# Nanobody variants against a DsrE/DsrF-like family protein

The target is a DsrE/DsrF-like family protein from Psittacicella.

Target sequence: MKLFIFRHSALSFQIQENLLRLEVYIQSLIASGQEPKEKVLVFVENLALPLVINQNVLEFSHQVRLVALKFQELIRKYNIEMICCSRSLLEWGYATEWVVLPEDKIGVHDLFNSEKYNIEQIFV

Starting nanobody, numbered sequentially along the chain: EVQLVESGGGLVEAGGSLRLSCVASGLTSSLKIMAWFRQVPGQEREFVSHIALKSGATYYADSVKGRFTISRDNAKNAMYLQMNELKPDDTAVYYCAAVRNLGGPLLEESGYDFWGQGTQVTVSS

Modelled complex:
């Protein structure tokens, strides 16, 4: 699988670049007849936490909200596995109940040593 | 701009209760979160609790969870902190804070744009 880590501000060039890499890779998988859900893992931490927060609970700026909704739609559309860092939530003062993910997708994961994911490449 | 005024501090015996109030005035309609911080002289401000003004969703520091309750009244542009089971360690100046543009760390001073002048809470043993 390819791992996409989102850790920069939702308005940063780094987030825009990484989101573009994710979109391009998903389209290349579809064009080759592969399932994105089997090839892509997403991890969200630190400054990127607004991307996974329920926008009805916390109202971010319009620009941040647009990026977050686009990101969440991409994940949902292709059934991409996404994990939210629980340590980041604690350090930033966001409740786990505010995250748009089920509880078993919120945690600290050893993504590099996990036999479950078999990570081939990492994008940040 | 935005001005925050705290009230309700005072002297209370350990195990007692106090209710703090913070009233916001000025350009308040775009505020997103209000918070309580506290400070002991010679230390940095410590996060206590925050509340999302639109949804009412709350968050608490572990040291106050179960004893303190944050609330708001949007019609009055006010936020409250009900403090129960007070301990001498709760003695501090309590500050009201608010943020309009979310994006910073909500557990730190830098996450907030506006600050009140503080109200003293003293808990005697």
């Amino acid at each position: 699988m390819k791992l996409f880590i989102f850790r920069h501000s939702a308005l940063s060039f780094q987030i825009q670049e990484n989101l573009l890499r994710l979109e391009v890779y998903i389209q290349s998988l579809i064009a080759s007849g592969q399932e994105p859900k089997e090839k892509v893992l997403v991890f969200v931490e630190n400054l990127a936490l607004p991307l996974v927060i329920n926008q009805n609970v916390l109202e971010f700026s319009h620009q941040v909200r647009l990026v977050a909704l686009k990101f969440q739609e991409l994940i949902r559309k292709y059934n991409i596995e996404m994990i939210c860092c629980s340590r980041s939530l604690l350090e930033w003062g966001y409740a786990t109940e505010w995250v748009v993910l089920p509880e078993d997708k919120i945690g600290v994961h050893d993504l590099f040593n996990s036999e479950k994911y078999n990570i081939e490449q990492i994008f940040v | 701009e935005v001005q925050l005024v705290e009230s309700g501090g005072g002297l209370v015996e350990a195990g007692g209760s106090l209710r703090l109030s913070c009233v916001a005035s000025g350009l308040t309609s775009s505020l997103k979160i209000m918070a309580w911080f506290r400070q002991v002289p010679g230390q940095e401000r410590e996060f206590v609790s925050h509340i999302a003004l639109k949804s009412g969703a709350t968050y608490y520091a572990d040291s106050v969870k179960g004893r303190f309750t944050i609330s708001r009244d949007n019609a009055k542009n006010a936020m409250y902190l009900q403090m129960n089971e007070l301990k001498p360690d709760d003695t501090a100046v309590y500050y009201c804070a608010a943020v309009r543009n979310l994006g910073g760390p909500l557990l730190e001073e830098s996450g907030y744009d506006f600050w009140g002048q503080g109200t003293q809470v003293t808990v005697s043993s």

All structures and outcomes here are computed, and variants are judged by a predicted interface score rather than by measured affinity.

## Variant 1: K54L

This change places leucine at CDR2 position 54, where lysine forms a salt bridge with target Glu59. Predicted affinity is essentially unchanged, and the starting design remains the running best. Leu54 cannot form the ion pair and only grazes target Asn56. The salt bridge therefore seems to contribute little net benefit, as is common when charges must give up water to pair.

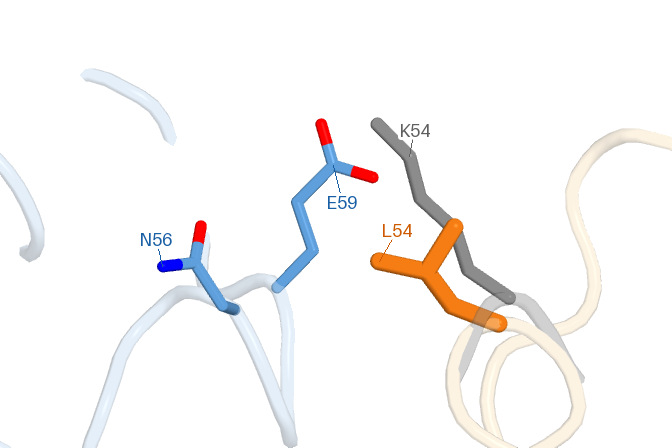
K54L near target Asn56 and Glu59, with the old side chain in gray, the new one in orange and target residues in blue. Dashes in these pictures mark polar contacts in a single prediction; some don't hold up in repeat predictions, and the text doesn't count them.

## Variant 2: A52V

Ala52 in CDR2, which makes only marginal contact with target Val57 and Leu58, becomes valine. The change is expected to enhance affinity, and the variant becomes the running best. Val52 rests against target Leu58 and Trp98, so its two extra methyl groups probably fill a hydrophobic space that alanine leaves open. The gain comes despite the loss of a salt bridge between binder Lys32 and target Glu59.

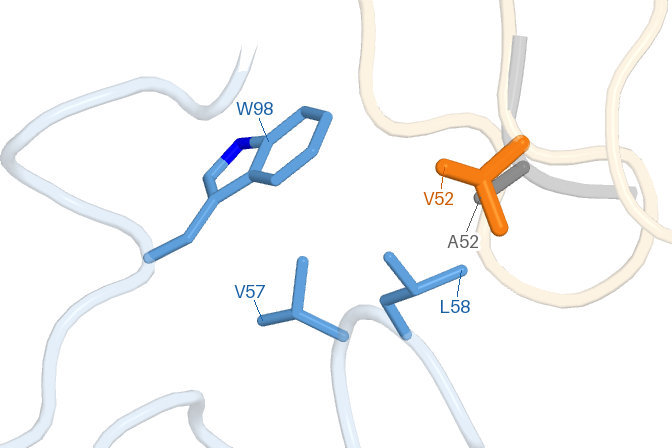
A52V with target Val57, Leu58 and Trp98.

## Variant 3: T58I

Isoleucine replaces CDR2 Thr58, a residue just within reach of target Trp98. The variant is inferior by the score and is not retained. Ile58 touches Trp98 no more firmly than threonine does. The change may simply trade a hydroxyl that interacts well with water for a hydrophobic group with little to cover.

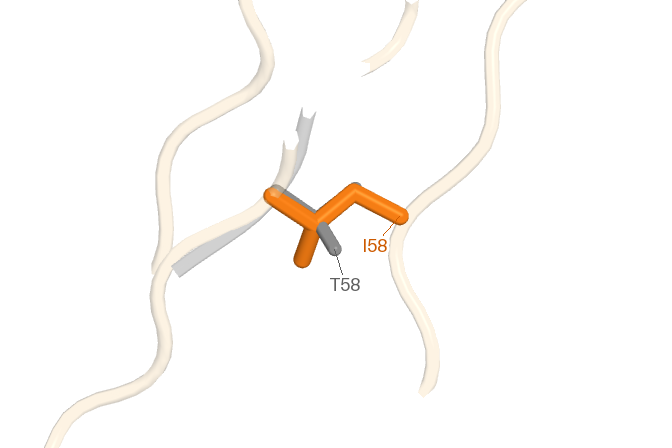
T58I, with no target residue close enough to be drawn.

## Variant 4: G104W

In CDR3, Gly104 brushes target Trp92 and is changed to tryptophan. Predicted affinity rises, making A52V/G104W the running best. Despite its size, Trp104 also has only slight contact with Trp92, so the contacts do not explain the gain. One possibility is that replacing a flexible glycine restricts the loop to conformations that suit the target.

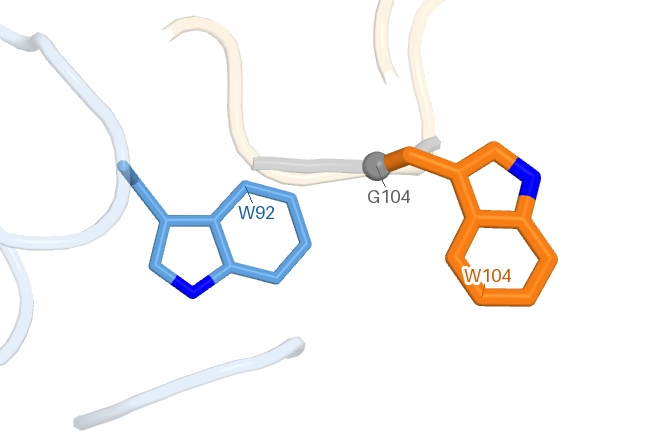
G104W beside target Trp92.

## Variant 5: L102M

Leu102 of CDR3 lies against target Leu58 and Phe60, and this variant substitutes methionine. The change is expected to reduce affinity, so leucine stays. Met102 reaches the same two residues, while binder His50 loses its packing against target Trp98. A branched leucine may fit this hydrophobic patch more snugly than the longer, more flexible methionine.

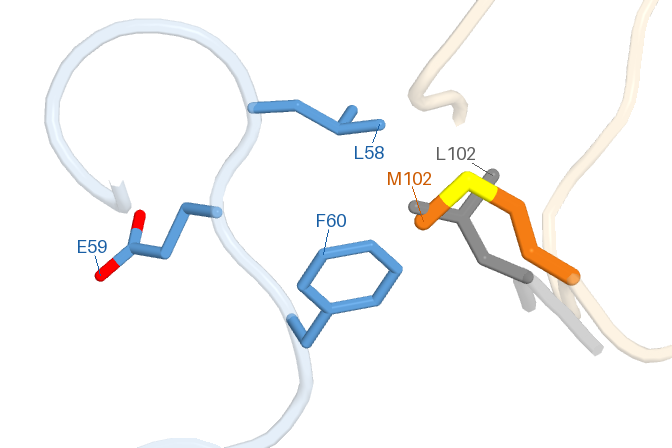
L102M with target Leu58, Glu59 and Phe60.

## Variant 6: T58I

The T58I change is now made on A52V/G104W, where binder Thr58 still only skims target Trp98. Predicted affinity falls, and the running best is unaltered. Ile58 again gains no substantial contact, which suggests that the change in CDR3 has not made this CDR2 position any more receptive to a hydrophobic side chain.

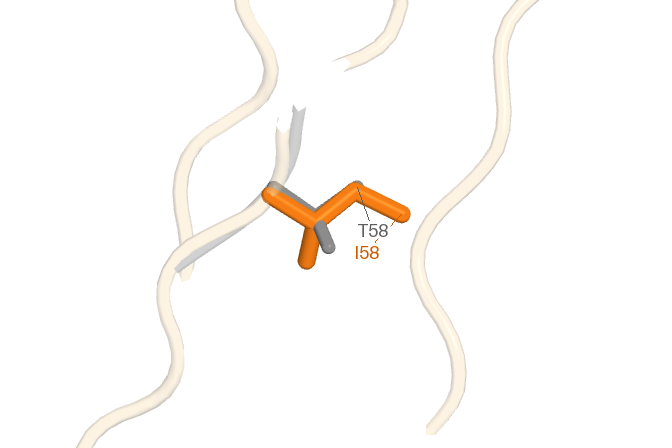
T58I on A52V/G104W, with no target residue near enough to be shown.

## Variant 7: L106I

CDR3 Leu106 is exchanged for its isomer, isoleucine. The leucine forms a backbone-to-backbone hydrogen bond with target Trp92 and sets its side chain against target Tyr94. By the score, the variant is markedly inferior, and it is discarded. Ile106 keeps both interactions and adds contact with target Gly93, so no lost contact accounts for the drop. The site may be sensitive to shape, since isoleucine branches right beside the backbone that makes the hydrogen bond.

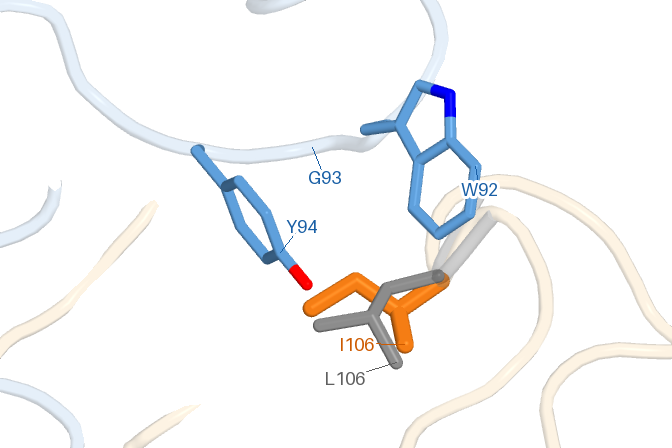
L106I with target Trp92, Gly93 and Tyr94.

## Variant 8: Y59F

This change removes the hydroxyl from CDR2 Tyr59, which lies across target Gly93, Tyr94 and Ala95. The variant is superior by the score, and A52V/Y59F/G104W takes over as the running best. Phe59 covers the same three residues, although binder Leu107 loosens its contact with target Gly93. The ring appears to be what this surface needs, and the hydroxyl may carry a desolvation cost without a compensating hydrogen bond.

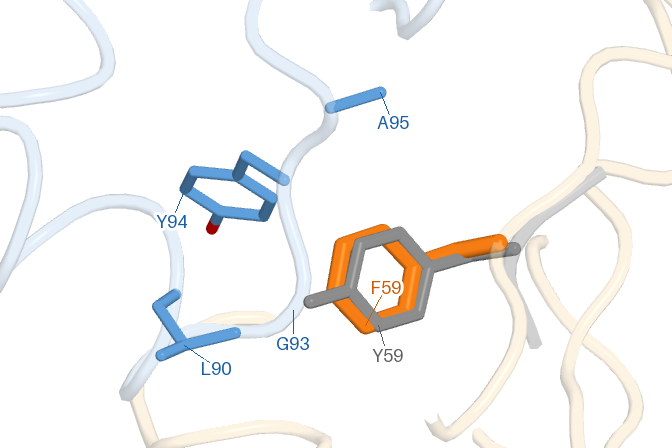
Y59F with target Leu90, Gly93, Tyr94 and Ala95.

## Variant 9: S55T

Ser55 in CDR2 both contacts target Val57 and hydrogen-bonds to its backbone; here it becomes threonine. The score does not meaningfully separate the variant from the running best, which keeps serine. Thr55 preserves the hydrogen bond and the packing. Either small hydroxyl-bearing residue seems to serve, with no evident benefit from the added methyl group.

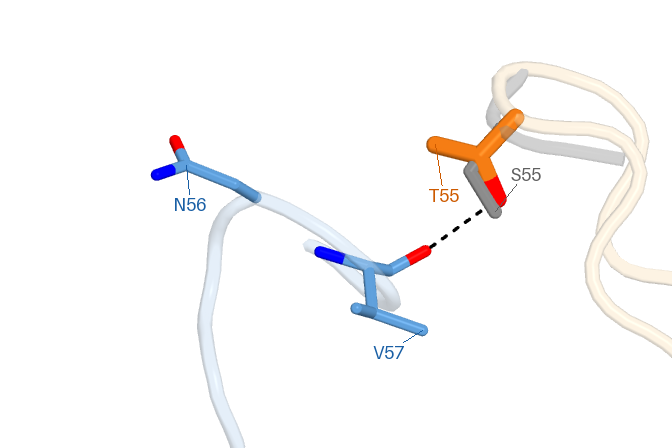
S55T beside target Asn56 and Val57.

## Variant 10: L102M

Methionine is introduced at position 102 of A52V/Y59F/G104W, where leucine still contacts target Leu58 and Phe60. The variant proves inferior by the score and is set aside. Met102 retains both contacts, but this time binder Lys32 loses a hydrogen bond to the backbone of target Glu59. Because a different interaction is lost in each background, a generally poorer fit of methionine is a likelier cause than either loss alone.

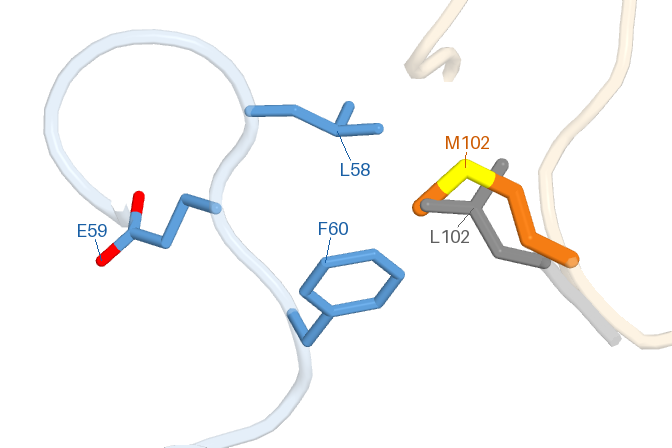
L102M on A52V/Y59F/G104W, with target Leu58, Glu59 and Phe60.

## Variant 11: T58I

With Phe59 now its neighbor, binder Thr58 makes glancing contact with target Ala95 and Trp98, and it is again changed to isoleucine. This is expected to reduce affinity, and threonine is kept. Ile58 retains only the faint contact with Trp98. The agreement across three backgrounds supports the inference that this peripheral position offers too little burial to reward isoleucine.

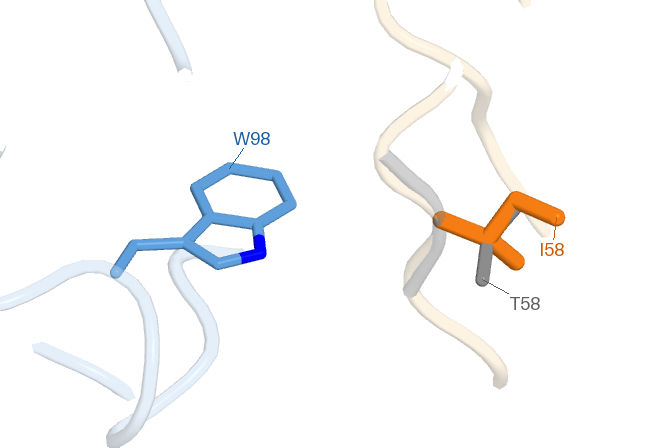
T58I on A52V/Y59F/G104W, near target Trp98.

## Variant 12: P105E

Glutamate replaces Pro105, whose ring sits against target Trp92 from within CDR3. Predicted affinity falls sharply, and the change is not carried forward. The variant cannot be placed reliably on the target, so its contacts are unknown. Proline probably both stiffens the loop and supplies a nonpolar face for the tryptophan. Glutamate does neither well, and its charge might also be repelled by nearby target Glu91.

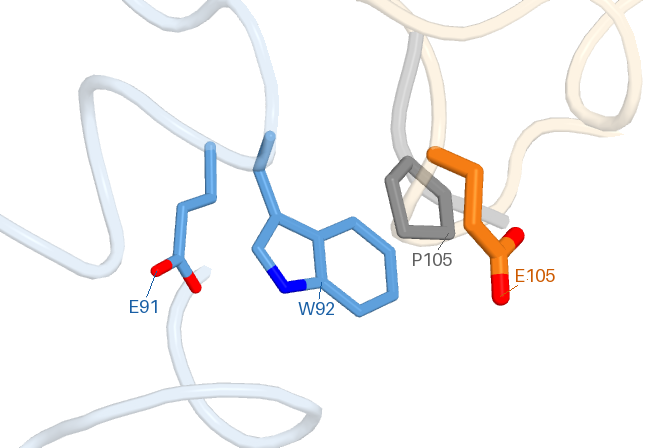
P105E laid onto the earlier design's pose, with target Glu91 and Trp92.

## Variant 13: L107F

Leu107 in CDR3 lightly touches target Leu90, Glu91, Trp92 and Gly93, and this variant puts phenylalanine in its place. A large reduction in affinity is expected, so the running best stands. Phe107 presses more closely against Gly93, yet that closer contact brings no overall benefit. The rigid ring may be hard to accommodate against this helix end, next to the backbone hydrogen bond made by binder Leu106.

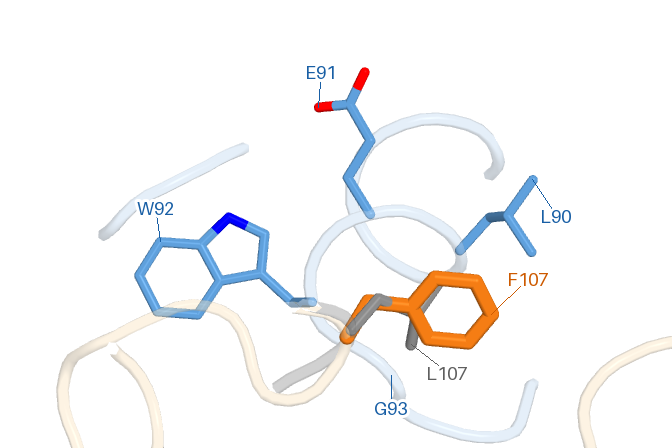
L107F with target Leu90, Glu91, Trp92 and Gly93.

## Variant 14: L106F

Phenylalanine is substituted for binder Leu106, which pairs its backbone with that of target Trp92 and leans on target Tyr94. The variant is far inferior by the score and is dropped. Modelling yields no dependable binding arrangement from which to read new contacts. Together with L106I, the result suggests that hydrophobicity alone is insufficient here, and that the site is closely matched to the size and branching of leucine.

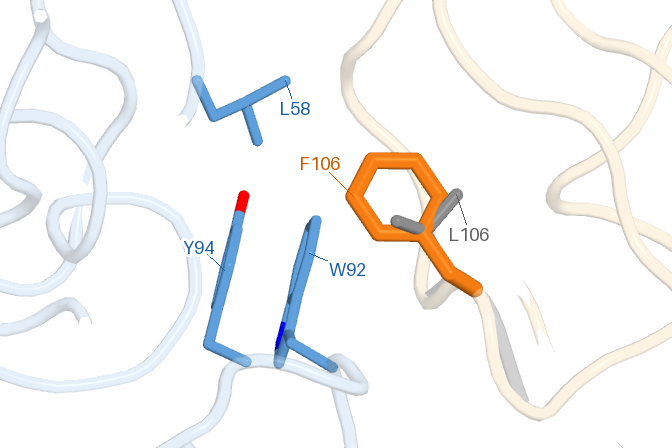
L106F with target Leu58, Trp92 and Tyr94.

## Variant 15: G103M

Gly103 of CDR3, in slight contact with target Leu47 and Trp92, is changed to methionine. Predicted affinity falls, and glycine remains in the running best. Met103 engages those two residues no more closely, and binder Leu106 loses its packing against target Tyr94. Unlike position 104, this position may need the small size or backbone freedom of glycine to keep the rest of the loop seated.

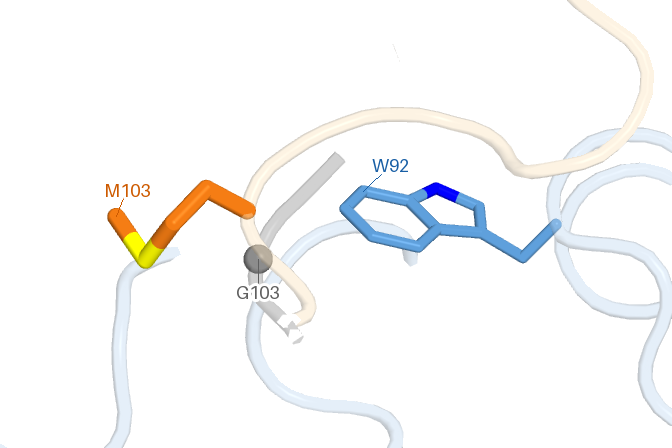
G103M near target Trp92.

## Variant 16: F59E

Binder Phe59, the CDR2 ring covering target Gly93, Tyr94 and Ala95, becomes glutamate. The change is expected to reduce affinity greatly and is not adopted. No trustworthy model of the complex emerges for this variant. The likely problem is that a charged group replaces a broad nonpolar surface, consistent with the preference for phenylalanine over the more polar tyrosine at this position.

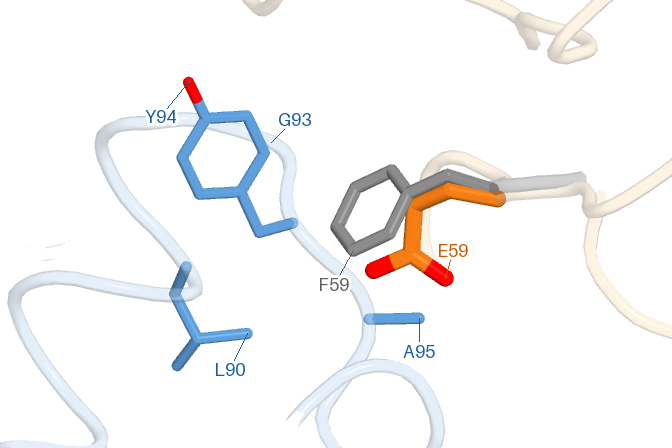
F59E with target Leu90, Gly93, Tyr94 and Ala95.

## The overall best design

The best design is A52V/Y59F/G104W. It is far superior to the starting nanobody by the score, although its interface is predicted with only moderate confidence.

Final sequence: EVQLVESGGGLVEAGGSLRLSCVASGLTSSLKIMAWFRQVPGQEREFVSHIVLKSGATFYADSVKGRFTISRDNAKNAMYLQMNELKPDDTAVYYCAAVRNLGWPLLEESGYDFWGQGTQVTVSS

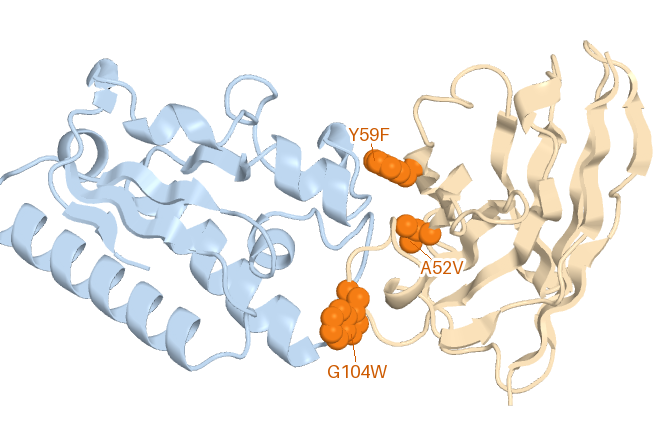
The final complex, with the target in pale blue, the binder in pale orange and the side chains that differ from the start as orange spheres.

## What the predictions favor against this target

The predictions favor closely fitted nonpolar side chains on two stretches of the target, Val57 to Phe60 and Trp92 to Trp98. Target Leu58 is covered by binder Ile33, Val52 and Leu102, the last of which also reaches target Phe60. Target Trp98 is met by binder His50, Val52 and Ala57. Valine is preferred to alanine at binder position 52, and leucine to methionine at 102. Over target Gly93 to Ala95, binder position 59 does best with an aromatic ring lacking a hydroxyl.

Around target Trp92 and Tyr94, the favored CDR3 has glycine at 103, tryptophan at 104, proline at 105 and leucines at 106 and 107. The benefit of Trp104 has no clear basis in direct contact, whereas Pro105 and Leu106 lie directly against the two target rings.

The modelled hydrogen bonds go to the target's backbone: binder Lys32 to Glu59, His50 to Gly93, Ser55 to Val57 and Leu106 to Trp92. Of these binder residues, Ser55 accepts threonine, while Lys32 and His50 are untested. The salt bridge from binder Lys54 to target Glu59 appears dispensable.

The predictions argue most strongly against glutamate at binder positions 59 and 105, isoleucine or phenylalanine at 106, and phenylalanine at 107. They also disfavor isoleucine at 58 and methionine at 103, where added hydrophobic bulk gains no closer contact with the target.